User: What chemical problem does this site on the antibiotic biosynthesis monooxygenase from Paracoccaceae pose for a nanobody?

Reply: A helical stretch runs from charged side chains to hydrophobic ones, beside an exposed strand edge. A binder must cover the greasy part while satisfying the polar groups it buries. Nothing here is assayed; structures and effects on binding are all model predictions.

User: Here is the target: MPYVISHFFPAGTAAQYEAAMRAMNGALGRIPEGQIAHVAGPVPGGFQVIAIQESKDSWDRFMTEVFAPLMGRGIKGGFTAPPTELAFEATHFYR

And the starting nanobody: QVQLQESGGGLVQAGGSLRLSCAASGSTTSINSMGWYRQAPGKQRELVAVIVKKYTKYADSVKGRFTISRDNAKNTVYLQMDSLRPEDTAVYYCNALQLGPVWRLYWGQGTQVTVSS

Co-folded model of the target and the binder:
């Protein structure tokens, strides 16, 4: 089952998003292993990021291999406030 | 609020072993990752090991010598450190990432590990 993660970053900016993506993925536009799709953009009050993973398990692996190590050091120029999160298993997925 | 308490640090001879523990207390629901970082004098804090569910990641410098494990019922993470070297000397910090409507990252106060030659 695809697993969807939606993060809202209060006061977040496109520049902060780009810094975070370069730190996590090595470059803008690169889709990490285990991710189906990734969309992001400004919204009222901040910045929204939505990732669709192949599974919840692929998200747990990304958290372990990529995200958690970077959180211990922080990401220079990245988001400065923690996100709010909505996450769920997708029962319907169309291309 | 989550509080993290490390234990198990100390002085050990090169080649020896230590086991670090870090217990999380307080409002511990939804702790997702737990891990160990270390900081030697004059250096930046670096990853040692992290665990999320069944997945683990280690720094290359400790892979094969250190083992991270977690007891979810006790909200405790362990670091078994074998074949210790003088370059492993550092303050070891536990951390935890708590998920929820807003993500929160917590750090312990640190425990000193000193490896003598």
């Amino acid at each position: 089952m695809p697993y969807v993660i939606s993060h809202f970053f209060p006061a977040g900016t496109a520049a902060q998003y780009e810094a975070a993506m370069r730190a996590m993925n090595g470059a803008l536009g690169r889709i990490p292993e285990g991710q189906i799709a990734h969309v992001a953009g400004p919204v009222p009050g901040g910045f929204q990021v939505i990732a669709i993973q192949e599974s919840k398990d692929s998200w747990d692996r990304f958290m372990t291999e990529v995200f958690a190590p970077l959180m211990g050091r922080g990401i220079k120029g990245g988001f400065t406030a923690p996100p709010t999160e909505l996450a769920f298993e997708a029962t319907h997925f169309y291309r | 609020q989550v509080q993290l308490q490390e234990s198990g640090g100390g002085l050990v001879q090169a080649g020896g072993s230590l086991r670090l523990s870090c217990a999380a207390s307080g409002s511990t629901t939804s702790i997702n990752s737990m891990g160990w970082y270390r900081q030697a004098p004059g250096k930046q804090r670096e990853l040692v090991a992290v665990i999320v569910k069944k997945y683990t990641k280690y720094a290359d410098s400790v892979k094969g010598r250190f083992t991270i494990s977690r007891d979810n019922a006790k909200n405790t993470v362990y670091l078994q450190m074998d074949s210790l070297r003088p370059e492993d000397t550092a303050v070891y910090y536990c951390n935890a990432l708590q998920l929820g409507p807003v993500w929160r990252l917590y750090w312990g106060q640190g425990t000193q590990v000193t490896v003598s030659s």

Numbering is sequential along each chain, not by an antibody scheme. What do the nanobody mutations S33N and K53R do?

Reply: S33 in CDR1 has no steady contact, and K53 in CDR2 sits near the target's like-charged K56. Predicted binding is stronger, making this design the parent sequence. N33 grazes target M63 and M71, while R53, still near K56, forms a salt bridge with D60 that may explain the gain.

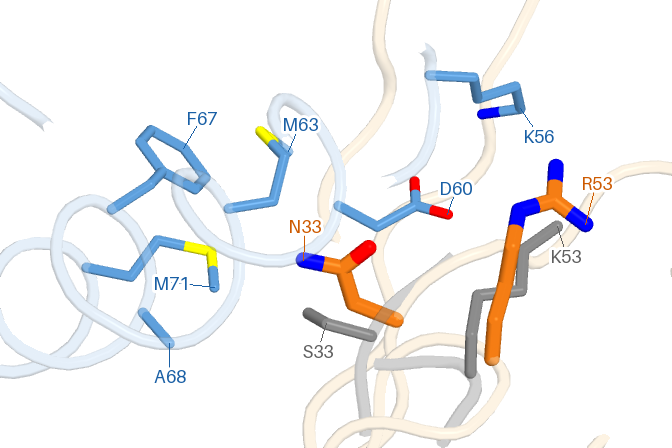
K53R and S33N near target K56, D60, M63 and M71, with old side chains gray, new ones orange and target residues blue. In every panel, a dashed line is a polar contact in that particular model; the description keeps to bonds found in a majority of the models.

User: What about Y55S with N95V?

Reply: Y55 in CDR2 lies against target D57, D60, R61 and T64, hydrogen bonding to D57 and R61; N95 in CDR3 touches M71. Predicted affinity is far lower. No reliable pose emerges, so blaming the lost ring is only an inference.

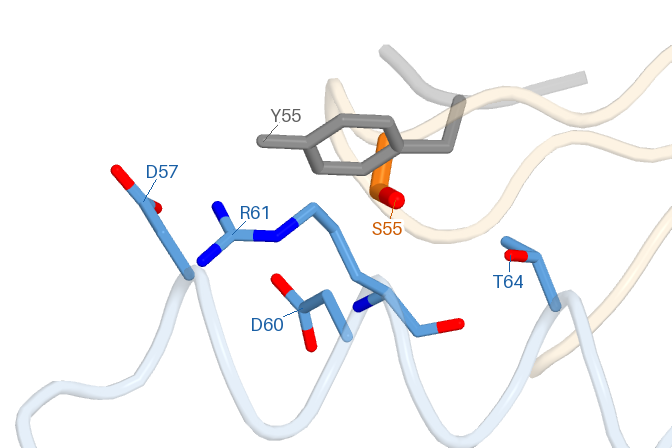
Y55S with target D57, D60, R61 and T64.

User: And N33F with W103Y?

Reply: N33 makes only glancing contacts. W103 in CDR3 nestles among target H7, M63, F67, P83 and E85, hydrogen bonding to E85 and the P83 backbone. The design ranks worse. Y103 keeps those bonds but loses M63 and F67; F33 reaches both, apparently without compensating.

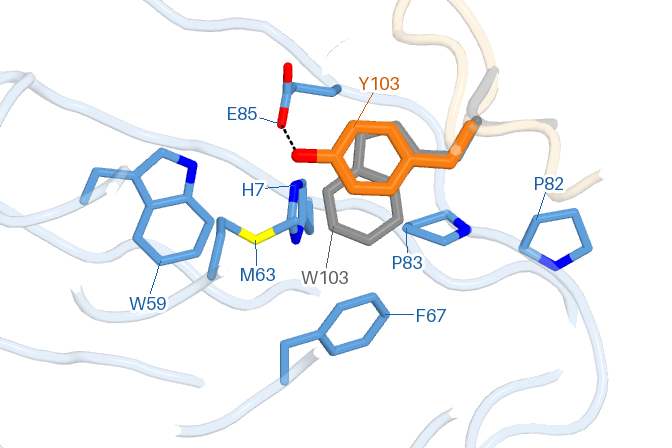
W103Y with target H7, M63, F67, P83 and E85.

User: How do V52Y and R53H fare?

Reply: V52 in CDR2 rests on target D60 and T64, and R53 pairs with D60. Predicted affinity is about unchanged, and the parent sequence stays. Y52 loses T64 and H53 the salt bridge, but the nanobody's N33 gains a hydrogen bond to T64, perhaps offsetting them.

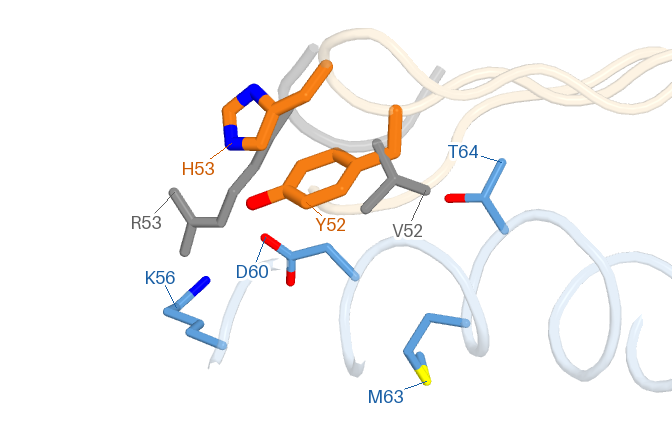
V52Y and R53H with target K56, D60, M63 and T64.

User: What if R53Y accompanies P101N?

Reply: R53 has its salt bridge, and P101 in CDR3 bonds backbone to backbone with target E85. Predicted binding is much weaker. Y53 hardly reaches D60, while N101 keeps the backbone bond. Since losing the bridge was tolerated before, proline's rigidity may matter.

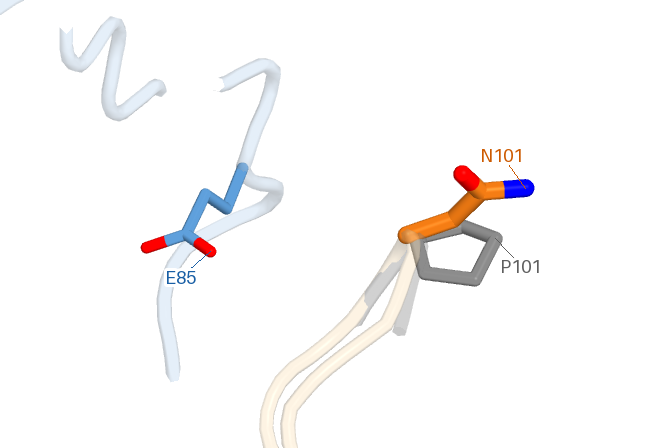
P101N beside target E85.

User: What happens with Y55H and V102T?

Reply: Y55 covers the target's D57 to T64 patch, and V102 in CDR3 touches P82 and T84. Predicted affinity increases, and both mutations enter the parent sequence. H55 covers the same patch, bonding to D57's side chain and backbone, while T102 hydrogen bonds to T84. Either polar match could be responsible.

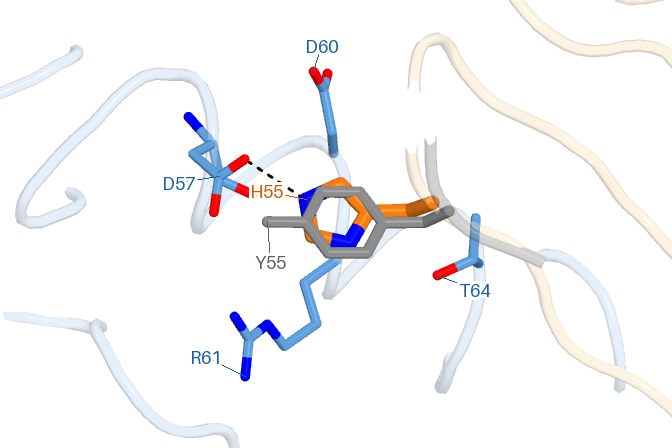
Y55H with target D57, D60, R61 and T64.

User: And V52Y with T102M?

Reply: V52 contacts target D60 and T64; T102 contacts P82 and T84. This ranks far worse. Y52 again loses T64, and M102 loses P82 and the hydrogen bond. V52Y appeared in a neutral design earlier, so the long methionine is the likelier problem.

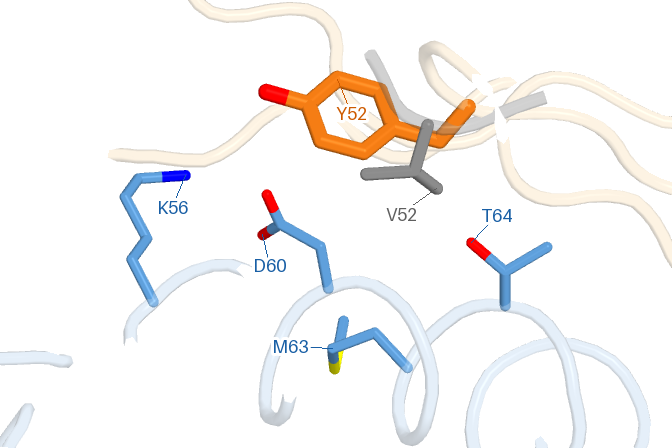
V52Y with target K56, D60, M63 and T64.

User: What about V52I with W103F?

Reply: V52 sits on the target helix, while W103 spans helix and strands. Predicted affinity decreases sharply. I52 adds target M63, but F103 loses M63, F67, P83 packing and the E85 hydrogen bond. Phenylalanine's smaller ring, lacking an NH, probably fits poorly.

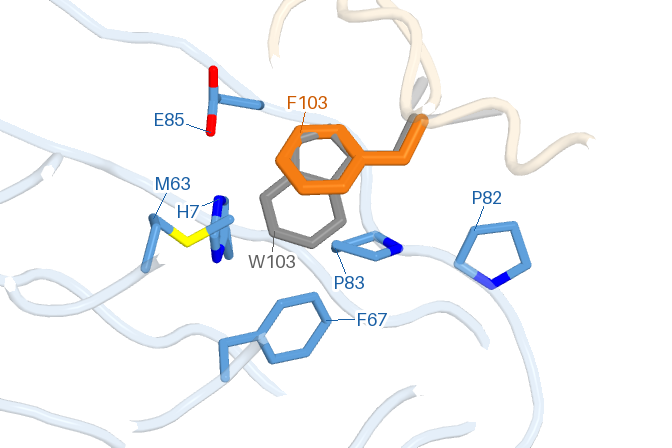
W103F with target H7, M63, F67, P83 and E85.

User: How about N95I and L105W?

Reply: In CDR3, N95 brushes target M71 and L105 rests against it. The pair is predicted to be very harmful. Both new residues reach F67, and W105 also L70, yet the framework's Y37 loses its hydrogen bond to the target's A68 backbone. The bulk may shift the nanobody.

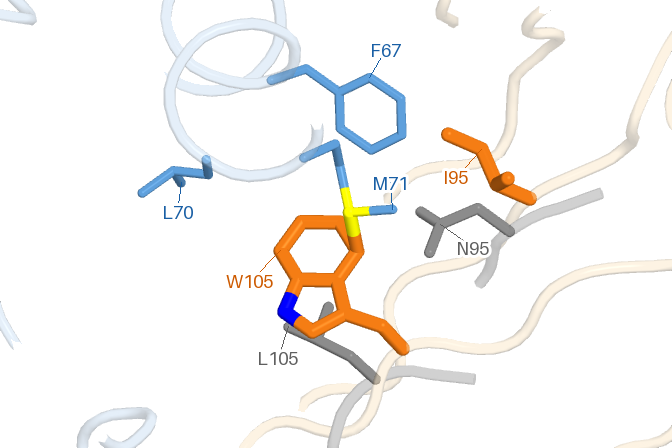
L105W and N95I with target F67, L70 and M71.

User: What do R53A and P101L do?

Reply: R53 pairs with target D60, and P101 with the E85 backbone. Predicted binding is weaker. A53 cannot form the salt bridge, though L101 retains the backbone bond. Lost charge or a looser loop could account for it.

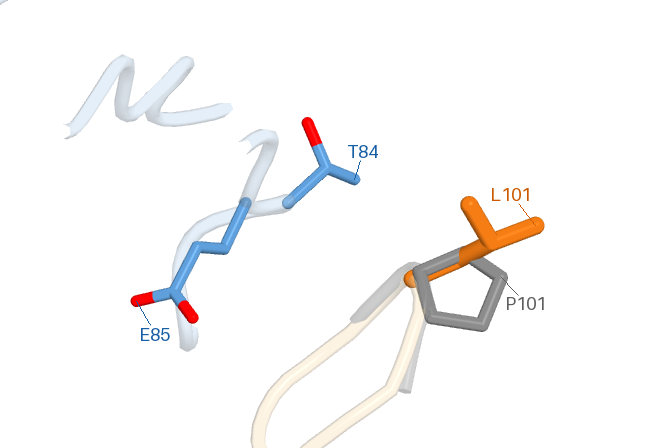
P101L with target T84 and E85.

User: And H55F with T102S?

Reply: H55 hydrogen bonds to target D57, and T102 to T84. Together they are predicted to be harmless, though neither is kept. F55 covers the same patch without hydrogen bonds, and S102 only skims P83 and T84. Ring packing may therefore matter more than those bonds.

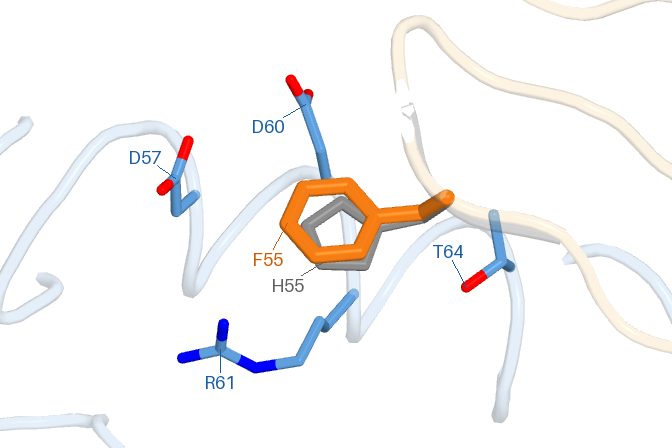
H55F with target D57, D60, R61 and T64.

User: What about N32S and L99T?

Reply: N32 in CDR1 has no steady contact, and L99 in CDR3 grazes target E85. The design ranks better and becomes the parent sequence. The new residues touch no more than the old, and although the nanobody's T102 gains packing on T84, the contacts offer no clear explanation.

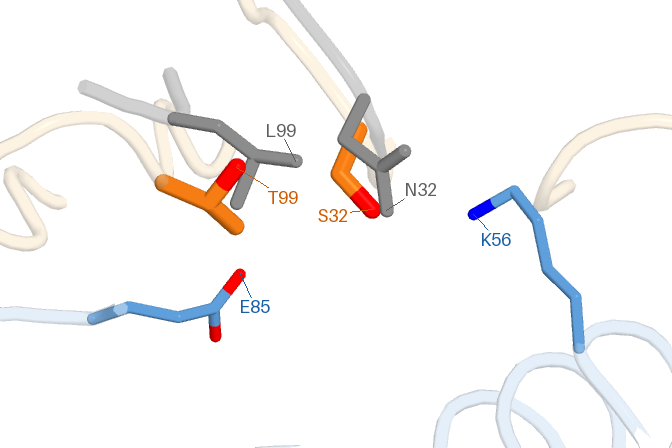
L99T and N32S with target K56 and E85.

User: How does V52Y combine with W103F?

Reply: V52 touches target D60 and T64, and W103 fills its hydrophobic niche while bonding to E85. Predicted affinity is much lower. Y52 loses T64; F103 keeps its packing this time but again lacks the E85 bond, suggesting that a donor matters here.

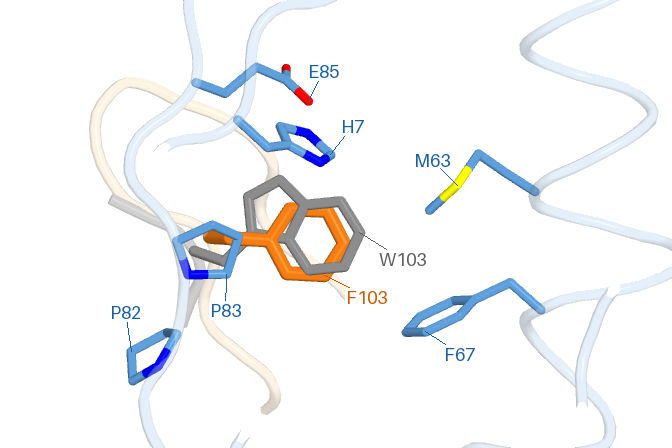
W103F with target H7, M63, F67, P83 and E85.

User: And L97S with L105M?

Reply: L97 in CDR3 lightly touches target M63 and F67, and L105 contacts M71. Predicted affinity decreases. M105 adds F67, but S97 has no steady contact, and the nanobody's W103 loses H7 and M63. L97 may brace the tryptophan.

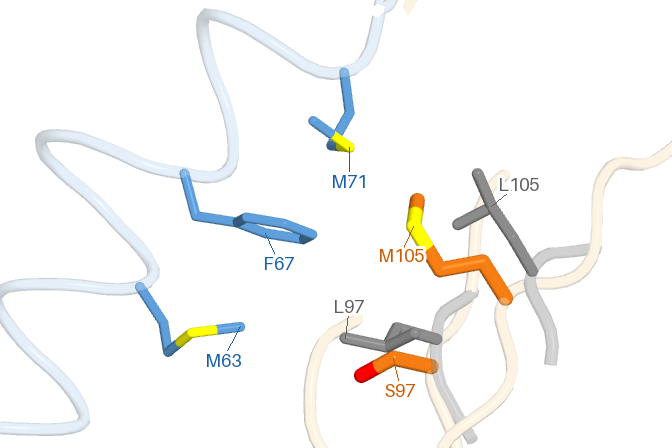
L105M and L97S with target M63, F67 and M71.

User: What happens with H55F and L97G?

Reply: H55 bonds to target D57, and L97 borders M63 and F67. Predicted binding is weaker. F55 keeps its packing without the hydrogen bonds, G97 loses contact, and W103 again leaves H7 and M63. With H55F tolerated earlier, this supports a bracing role for leucine.

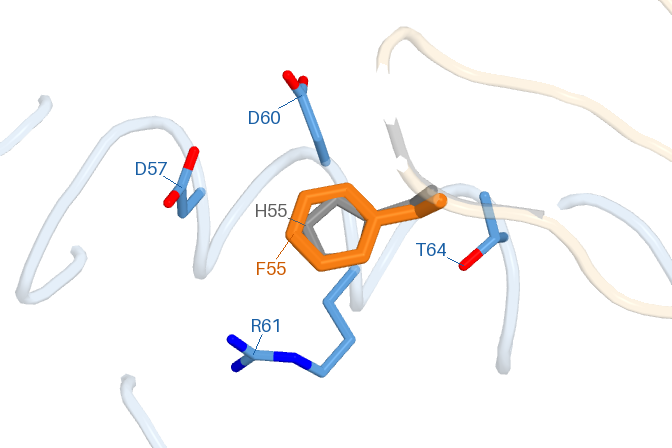
H55F with target D57, D60, R61 and T64.

User: What about R53G with P101Y?

Reply: R53 lies against target K56 and pairs with D60; P101 bonds to the E85 backbone. The pair is predicted to be harmful. G53 loses the bridge, and Y101 keeps the backbone bond while taking over T102's packing on target T84. Proline is only ever replaced alongside R53, so their effects cannot be separated.

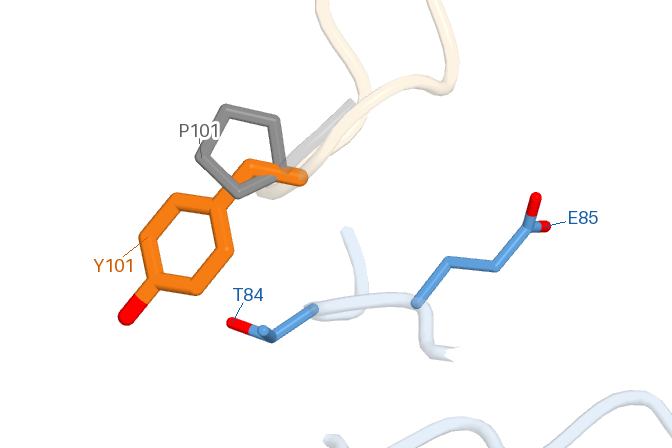
P101Y with target T84 and E85.

User: And K57G with L105F?

Reply: The nanobody's K57 in CDR2 touches target T64, E65 and P69, forming a salt bridge with E65; L105 contacts M71. The design ranks about level and is not kept. G57 loses the bridge, but F105 adds F67 and R53 gains a bridge to target D57, possibly compensating.

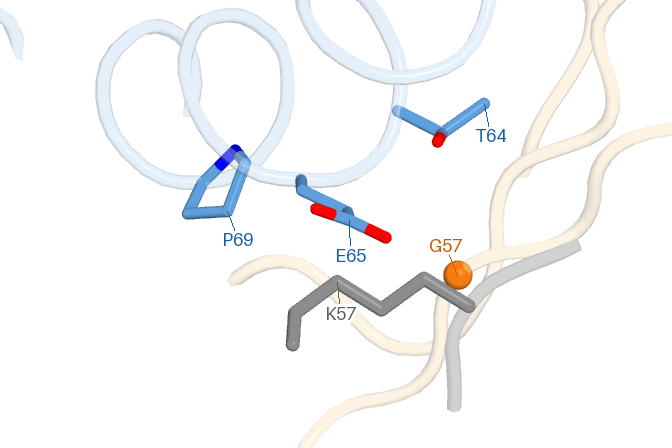
K57G with target T64, E65 and P69.

User: Which design is best overall?

Reply: It carries N32S, S33N, K53R, Y55H, L99T and V102T, and ranks far better than the start, with a confidently predicted interface.

Its sequence is: QVQLQESGGGLVQAGGSLRLSCAASGSTTSISNMGWYRQAPGKQRELVAVIVRKHTKYADSVKGRFTISRDNAKNTVYLQMDSLRPEDTAVYYCNALQTGPTWRLYWGQGTQVTVSS

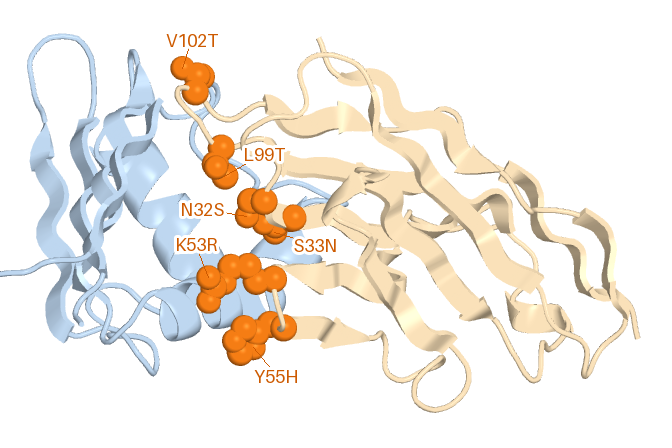
The final complex, target pale blue and nanobody pale orange, with side chains that differ from the start as orange spheres.

User: What does this target want from a binder?

Reply: Mutations come in pairs, so individual roles are inferred. The predictions favor tryptophan at nanobody position 103, packing among target H7, M63, F67 and P83 and bonding to E85. They favor leucine at 97 as support, proline at 101 by the strand edge, and a small residue such as threonine at 102.

Against the helix's charged end, they favor a ring at 55, with R53 and K54 meeting target D60 and D57. Framework Y37, L47 and V50 hold the region around target A68 and P69, and a moderately sized hydrophobic residue at 105 covers M71. They disfavor smaller rings at 103, shrinking 97, serine at 55, methionine at 102, and enlarging 95 and 105 together.